User: What surface of the bacterial RNA-binding protein KhpA does this minibinder cover?

Target: MAEKTPAYQAFLEYVIKSLVDHPDDVRIERKIDEMGVLLSVRINQEDMGQVIGKGGATIKAIRNLVKIIGMKNRARVNLKLEEPVKKEGSGVEDLKI

Starting binder: MDRSELEKAVYELAEILAKRYGGSPEVKERANKLKEMASGDADDDDILEFLVEMAKLALENRR

In silico complex, binder last:
Amino acid sequence: MAEKTPAYQAFLEYVIKSLVDHPDDVRIERKIDEMGVLLSVRINQEDMGQVIGKGGATIKAIRNLVKIIGMKNRARVNLKLEEPVKKEGSGVEDLKI
Amino acid sequence: MDRSELEKAVYELAEILAKRYGGSPEVKERANKLKEMASGDADDDDILEFLVEMAKLALENRR
Repeated sequence: MAEKTPAYQAFLEYVIKSLVDHPDDVRIERKIDEMGVLLSVRINQEDMGQVIGKGGATIKAIRNLVKIIGMKNRARVNLKLEEPVKKEGSGVEDLKI
Repeated sequence: MDRSELEKAVYELAEILAKRYGGSPEVKERANKLKEMASGDADDDDILEFLVEMAKLALENRR
């Protein structure tokens, strides 16, 4: 029987979804290579602030806990919060009036 | 990774979930218990499991 969601990914999914206003937009992708496990998280752009938190405190807490769960499961687990997909010409800094 | 880093991370998430789901007395009560476990001598595995269950409960209380 194939396990679809390892413990550290299940942990991340529940926590992220509980913190965001758009839980249906949460996507977690797991990649395994010789360096370990990379969990890449994409979320709604409007939720980035909630997940990162003031001074990055929230995402740091999540990252640390994911690493601990990984070590308990004999995996080197790294978390990456992906930038939302940028639309061409939609950036505020690029906006010329 | 030392216990202090685990405690800080757990406290941060417990605070956030308690504020976000403060309309749920069960979530708030679990957040307080989680902080108590993290500050005390509870086993790391028990703390992490309790946090997952708290997050699950928070999601169930979404409208």

Advisor: Its first and third helices cover a mostly helical, hydrophobic patch including the target's Phe11, Tyr14, Leu19, Leu65 and Ile68, bordered by Asp21 and Lys72. All structures and binding effects here are predicted, not measured. Each mutant edits the template, the best binder so far.

User: Binder Ala9 touches target Ala61 and Leu65, and Leu59 touches Tyr14, Lys17 and Ser18. Binder Arg20 and Arg62 hydrogen-bond to the target's backbone, with Arg20 also pairing with Asp21. Would Ala9→Ser/Arg20→Lys/Leu59→Ile/Arg62→Gln make a stronger or weaker binder?

Advisor: Stronger, by prediction, so this becomes the template. Ser9 adds a hydrogen bond to target Asn64, and Gln62 one to Lys17's backbone. Lys20 keeps the salt bridge without the backbone bonds, and Ile59 packs as leucine did. The new bonds may help, but no edit is isolated.

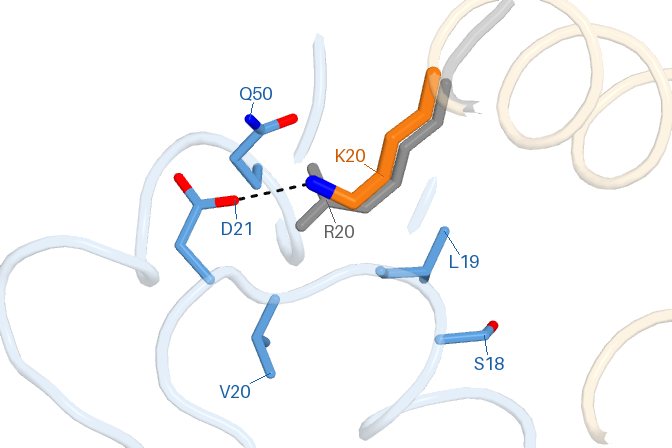
Arg20→Lys, old side chain gray and new orange, with target Ser18, Leu19, Val20 and Asp21 in blue. Only one of the repeated predictions is pictured each time, with dashes for its possible hydrogen bonds; the description keeps to bonds found in a majority of the models.

User: Binder Ser9 and Val10 touch target Leu65, Glu12 bonds to Thr58, and Lys56 lies against Tyr14. Is the binder improved by Ser9→Trp/Val10→Tyr/Glu12→Leu/Lys56→Val?

Advisor: It appears not; predicted binding worsens sharply, and no reliable pose emerges. The aromatic rings may crowd the target helix.

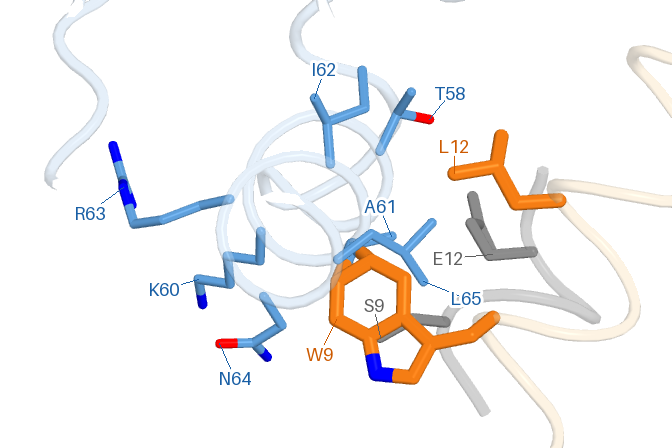
Ser9→Trp/Glu12→Leu with target Thr58, Ala61, Asn64 and Leu65.

User: Binder Glu12 also touches target Ala57 and Ala61, while Val52 meets Phe11 and Tyr14. Could Glu12→His/Val52→Ile give a tighter hold?

Advisor: No, the modelled hold stays similar, and the template stands. His12 still bonds to target Thr58 and Ile52 still meets Phe11, so both probably fill the old roles.

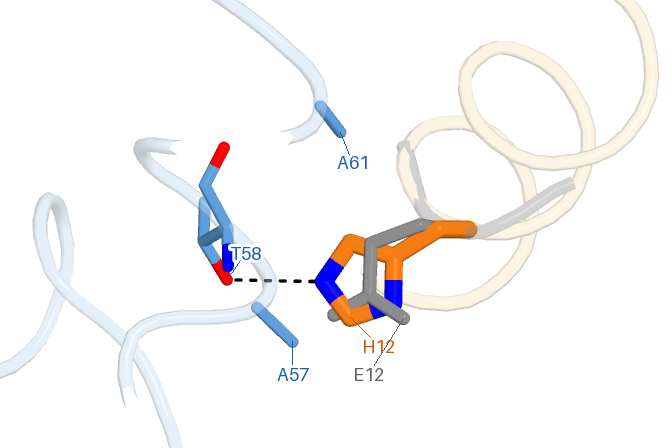
Glu12→His with target Ala57, Thr58 and Ala61.

User: I need a binder at least as good as the template. Its Ser9 bonds to target Asn64, Ile16 touches Leu19 and Thr58, Lys20 pairs with Asp21, and Gln62 bonds to backbone. Does Ser9→Gly/Ile16→Phe/Lys20→His/Gln62→Lys clear that bar?

Advisor: No, it is predicted to fall far short, with no dependable placement. Glycine may destabilize the helix, and mostly neutral histidine is a poor salt-bridge partner.

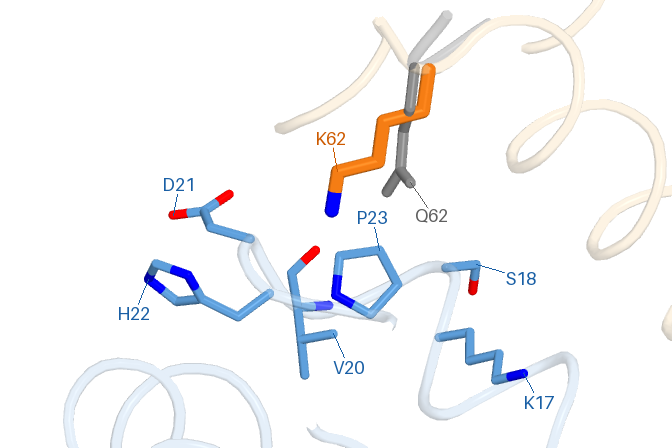
Gln62→Lys, overlaid on the template's pose, with target Lys17, Val20 and Pro23.

User: Binder Leu6 touches target Ile68, while Ser9, Glu12 and Leu13 surround Ala61. Would Leu6→Ala/Ser9→Arg/Glu12→Lys/Leu13→Arg be stronger or weaker?

Advisor: Much weaker in the prediction, with no trustworthy pose. Removing two leucines and pushing charge into a hydrophobic interface is a plausible cause.

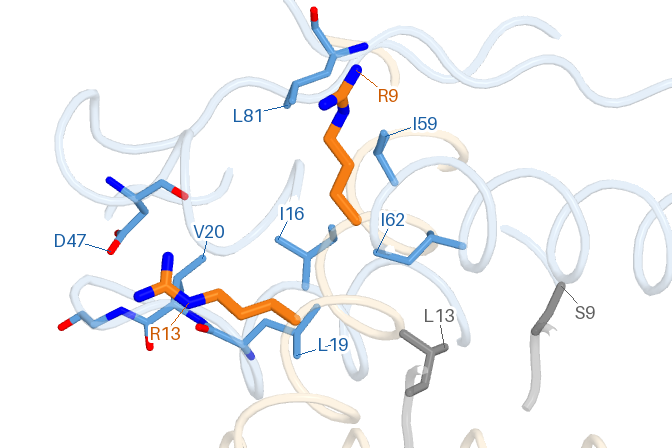
Leu13→Arg/Ser9→Arg, overlaid on the template's pose, with target Leu19, Ile59 and Ile62.

User: Binder Asp45 pairs with target Lys72, Val52 and Lys56 meet Tyr14, and Ala58 grazes Ser18. Does Asp45→Tyr/Val52→Tyr/Lys56→Trp/Ala58→Tyr improve things?

Advisor: It appears not; computed binding is far worse and the placement uncertain. So many large rings may keep the third helix from seating.

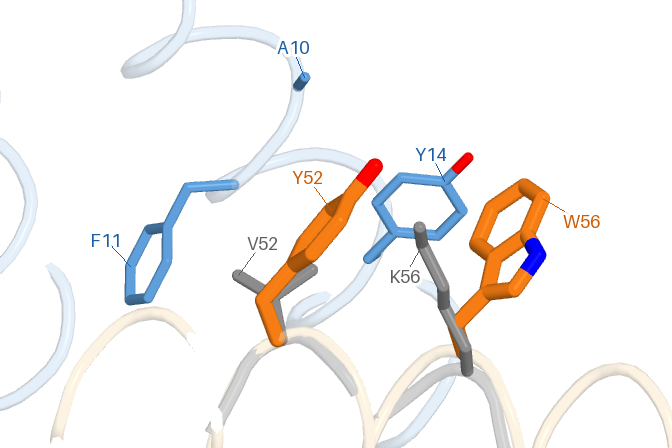
Val52→Tyr/Lys56→Trp, overlaid on the template's pose, with target Ala10, Phe11 and Tyr14.

User: Binder Glu12 bonds to target Thr58, while Asp43, in a loop, has no lasting contact. Could Glu12→Leu/Asp43→Ser tighten the hold?

Advisor: No, the predicted hold is similar, so neither edit is kept. Leu12 touches only target Ala57, Ser43 stays free, and binder Ser9 loses its bond to Asn64. The bonds to Thr58 and Asn64 seem dispensable.

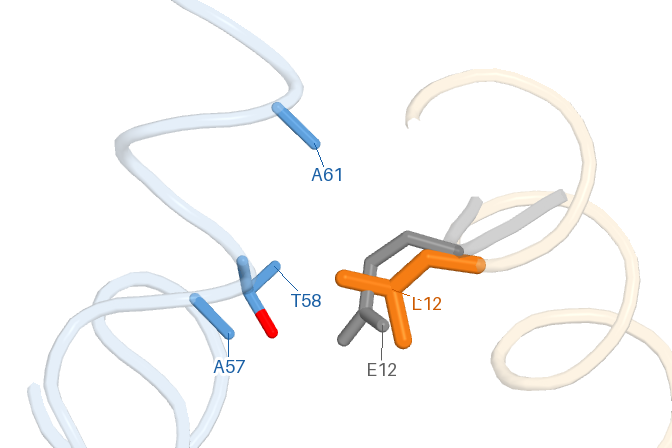
Glu12→Leu with target Ala57, Thr58 and Ala61.

User: Neither Met1 nor Glu5 of the template steadily touches the target. Does Met1→Ser/Glu5→Thr at least match it?

Advisor: Yes, it is predicted to surpass it, and becomes the template. Ser1 stays free, while Thr5 rests against target Asn64. That extra packing may explain the gain, though the edits came together.

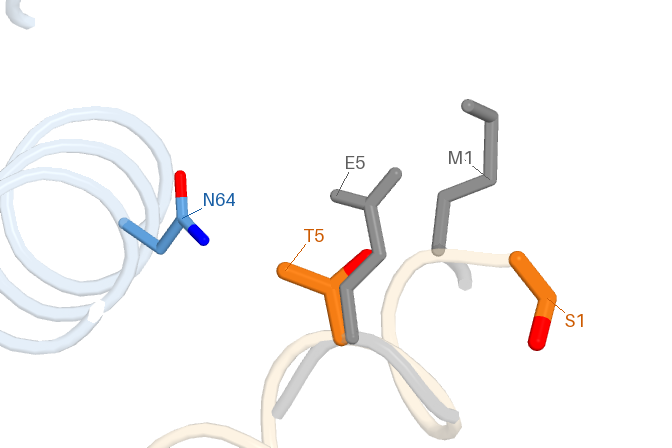
Met1→Ser/Glu5→Thr with target Asn64.

User: Binder Ile16 spans target Leu19 and Thr58, and Lys56 touches Tyr14. Would you call Ile16→Leu/Lys56→Arg stronger or weaker?

Advisor: Weaker, as modelled. Arg56 keeps target Tyr14, but Leu16 loses Leu19. Isoleucine's branching may fit better, although the arginine could also be responsible.

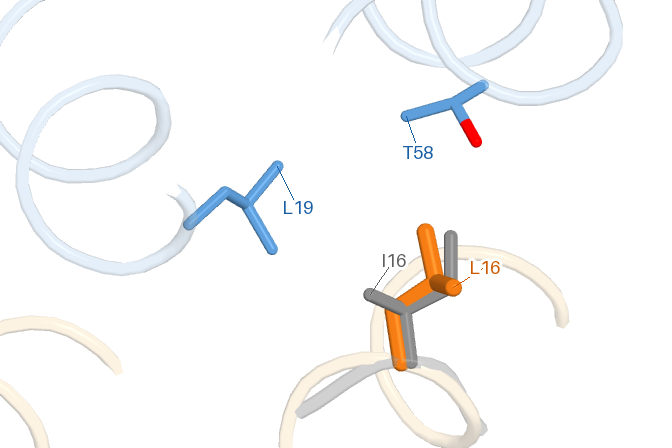
Ile16→Leu with target Leu19 and Thr58.

User: Binder Asp44 brushes target Lys72, and Gln62 bonds to Lys17's backbone. Is Asp44→Tyr/Gln62→Tyr an improvement?

Advisor: It appears not; predicted binding hardly changes. Tyr44 reaches target Ile68 and binder Arg63 meets Pro23, but Tyr62 loses contact. Gains and losses may cancel.

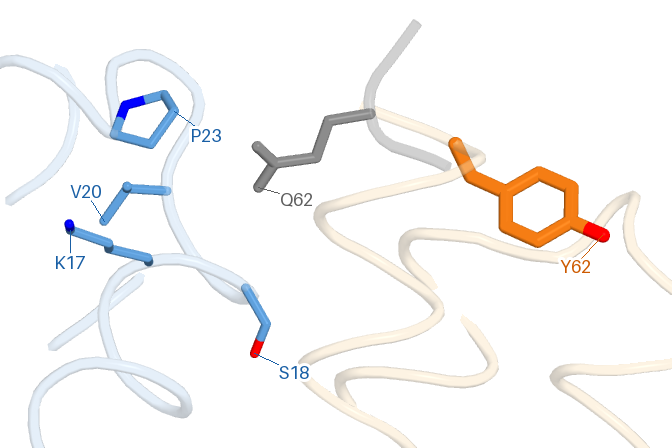
Gln62→Tyr with target Lys17, Ser18, Val20 and Pro23.

User: Binder Val52 and Ala55 both touch target Tyr14, with Val52 also on Phe11. Could Val52→Trp/Ala55→Tyr grip more tightly?

Advisor: No, a far looser hold is expected. Trp52 additionally reaches target Ala7 and Ala10, and Tyr55 reaches Val15 and Ser18, but binder Leu17 loses Ser18 and Leu19. The added bulk probably displaces existing packing.

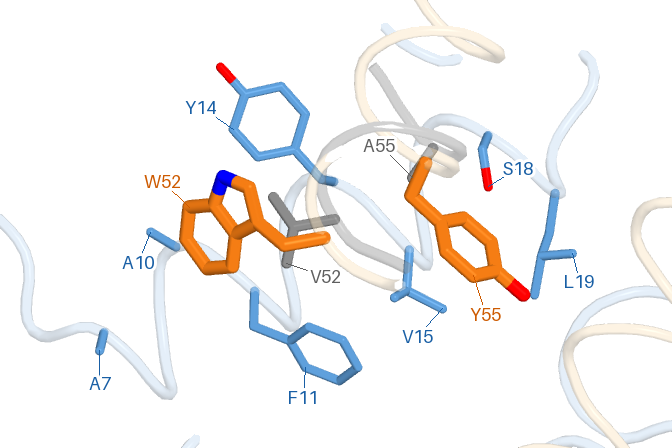
Val52→Trp/Ala55→Tyr with target Phe11, Tyr14, Val15 and Ser18.

User: Binder Glu12 now touches just target Ala57 and Ala61, and Asp45 pairs with Lys72. Is Glu12→Arg/Asp45→Ala at least as good as the template?

Advisor: Yes, it matches it in the prediction, without replacing it. Arg12 bonds to target Thr58, while Ala45 loses the salt bridge, which may be minor or compensated.

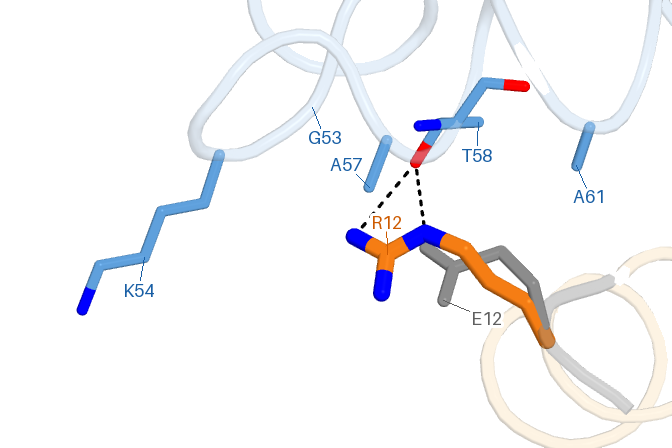
Glu12→Arg with target Ala57, Thr58 and Ala61.

User: Binder Asp2 skims target Ile68 and Met71, and Tyr21 bonds to Ser18's backbone. Would Asp2→Leu/Tyr21→Gln be stronger or weaker?

Advisor: Far weaker, by prediction. Leu2 meets target Ile68, but Gln21 loses contact, and binder Leu13 shifts from target Ala61 and Ile62 to Phe11 and Val15. The tyrosine may hold the first helix in position.

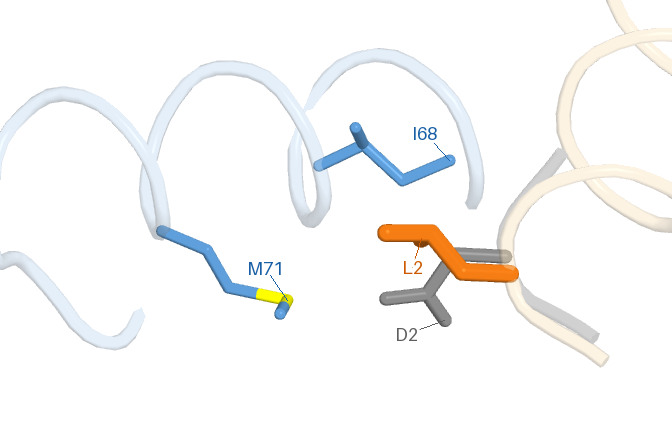
Asp2→Leu with target Ile68 and Met71.

User: Binder Leu13 sits on target Ala61 and Ile62, and Ala58 scarcely reaches Ser18. Is the binder improved by Leu13→Pro/Ala58→Pro?

Advisor: It appears not; modelled binding worsens greatly, leaving no credible pose. Proline lacks the backbone hydrogen-bond donor that helices need, and probably disrupts both of them.

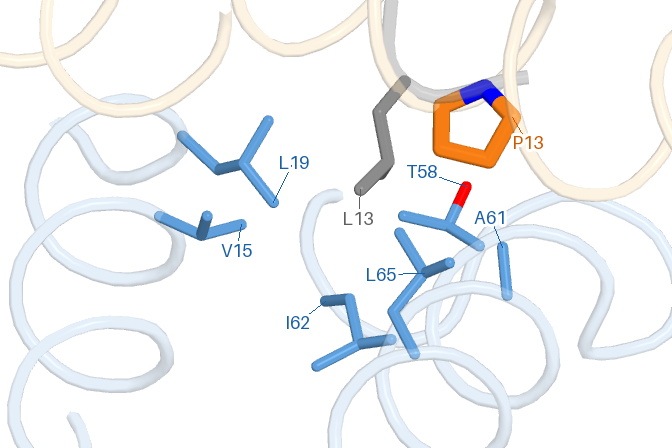
Leu13→Pro, overlaid on the template's pose, with target Ala61, Ile62 and Leu65.

User: Binder Glu12 touches target Ala57 and Ala61, and Val52 touches Phe11 and Tyr14; binder Lys19 and Leu57 have no steady partners. Could Glu12→Leu/Lys19→Arg/Val52→Thr/Leu57→Val tighten the hold?

Advisor: No, the computed hold stays similar. Leu12 keeps only target Ala57, Thr52 keeps only Tyr14, and the others stay free. Threonine is probably tolerated because it is shaped like valine.

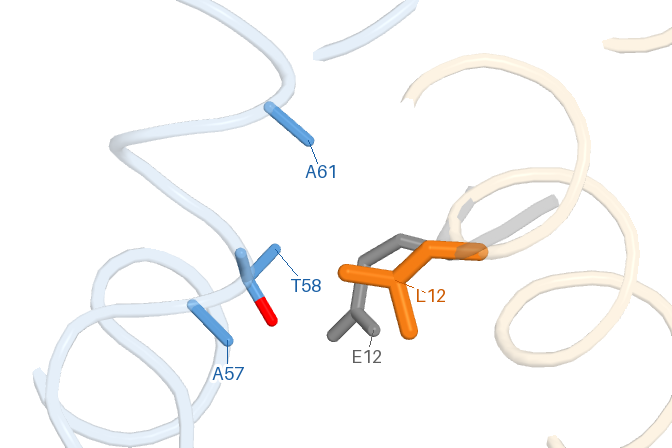
Glu12→Leu beside target Ala57, Thr58 and Ala61.

User: Binder Asp2 only grazes target Ile68 and Met71, and Glu12 still touches Ala57 and Ala61. Does Asp2→Met/Glu12→Leu clear the template's bar?

Advisor: Yes, it surpasses it in the prediction and becomes the template. Met2 settles against target Ile68 and Met71, while Leu12 touches Ala57. Since Glu12→Leu accompanied no gain earlier, the likelier cause is methionine replacing a charge beside hydrophobic residues.

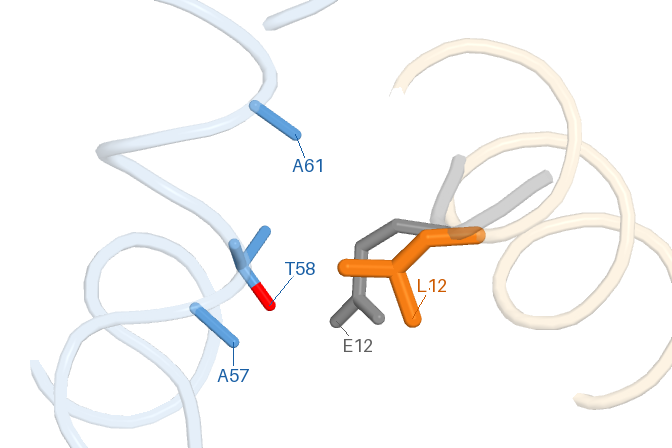
Glu12→Leu near target Ala57, Thr58 and Ala61.

User: Which design is best overall, and what does this target want?

Advisor: That mutant, predicted to bind far better than the start. It carries Met1→Ser/Asp2→Met/Glu5→Thr/Ala9→Ser/Glu12→Leu/Arg20→Lys/Leu59→Ile/Arg62→Gln.

Sequence: SMRSTLEKSVYLLAEILAKKYGGSPEVKERANKLKEMASGDADDDDILEFLVEMAKLAIENQR

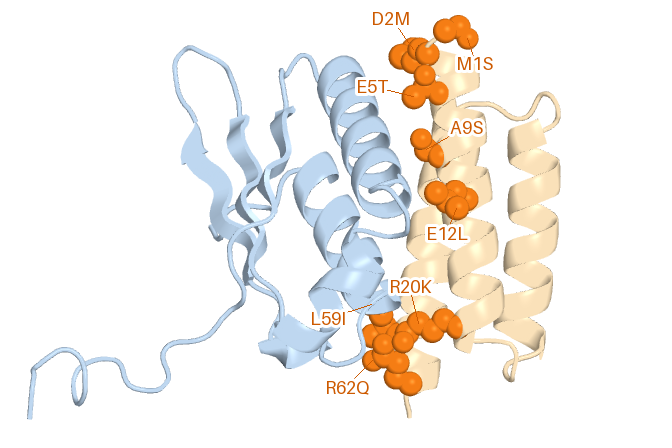
The whole complex, target pale blue and binder pale orange, with side chains that differ from the start as orange spheres.

The predictions favor a hydrophobic binder face built on Leu6, Val10, Leu13, Ile16, Leu17, Leu48, Leu51 and Ile59, with compact side chains at 9, 52 and 55. Met2 and Thr5 extend it toward target Ile68, Met71 and Asn64. At the other edge, they favor keeping binder Lys20 against target Asp21, and binder Tyr21 against target Ser18. Binder position 12 accepts varied chemistry, and 44, 45 and 62 appear tolerant.

Because the edits came in groups, individual roles remain inferences. Still, the predictions disfavor clusters of large aromatics at the compact positions, charge in the hydrophobic center, and proline within the helices.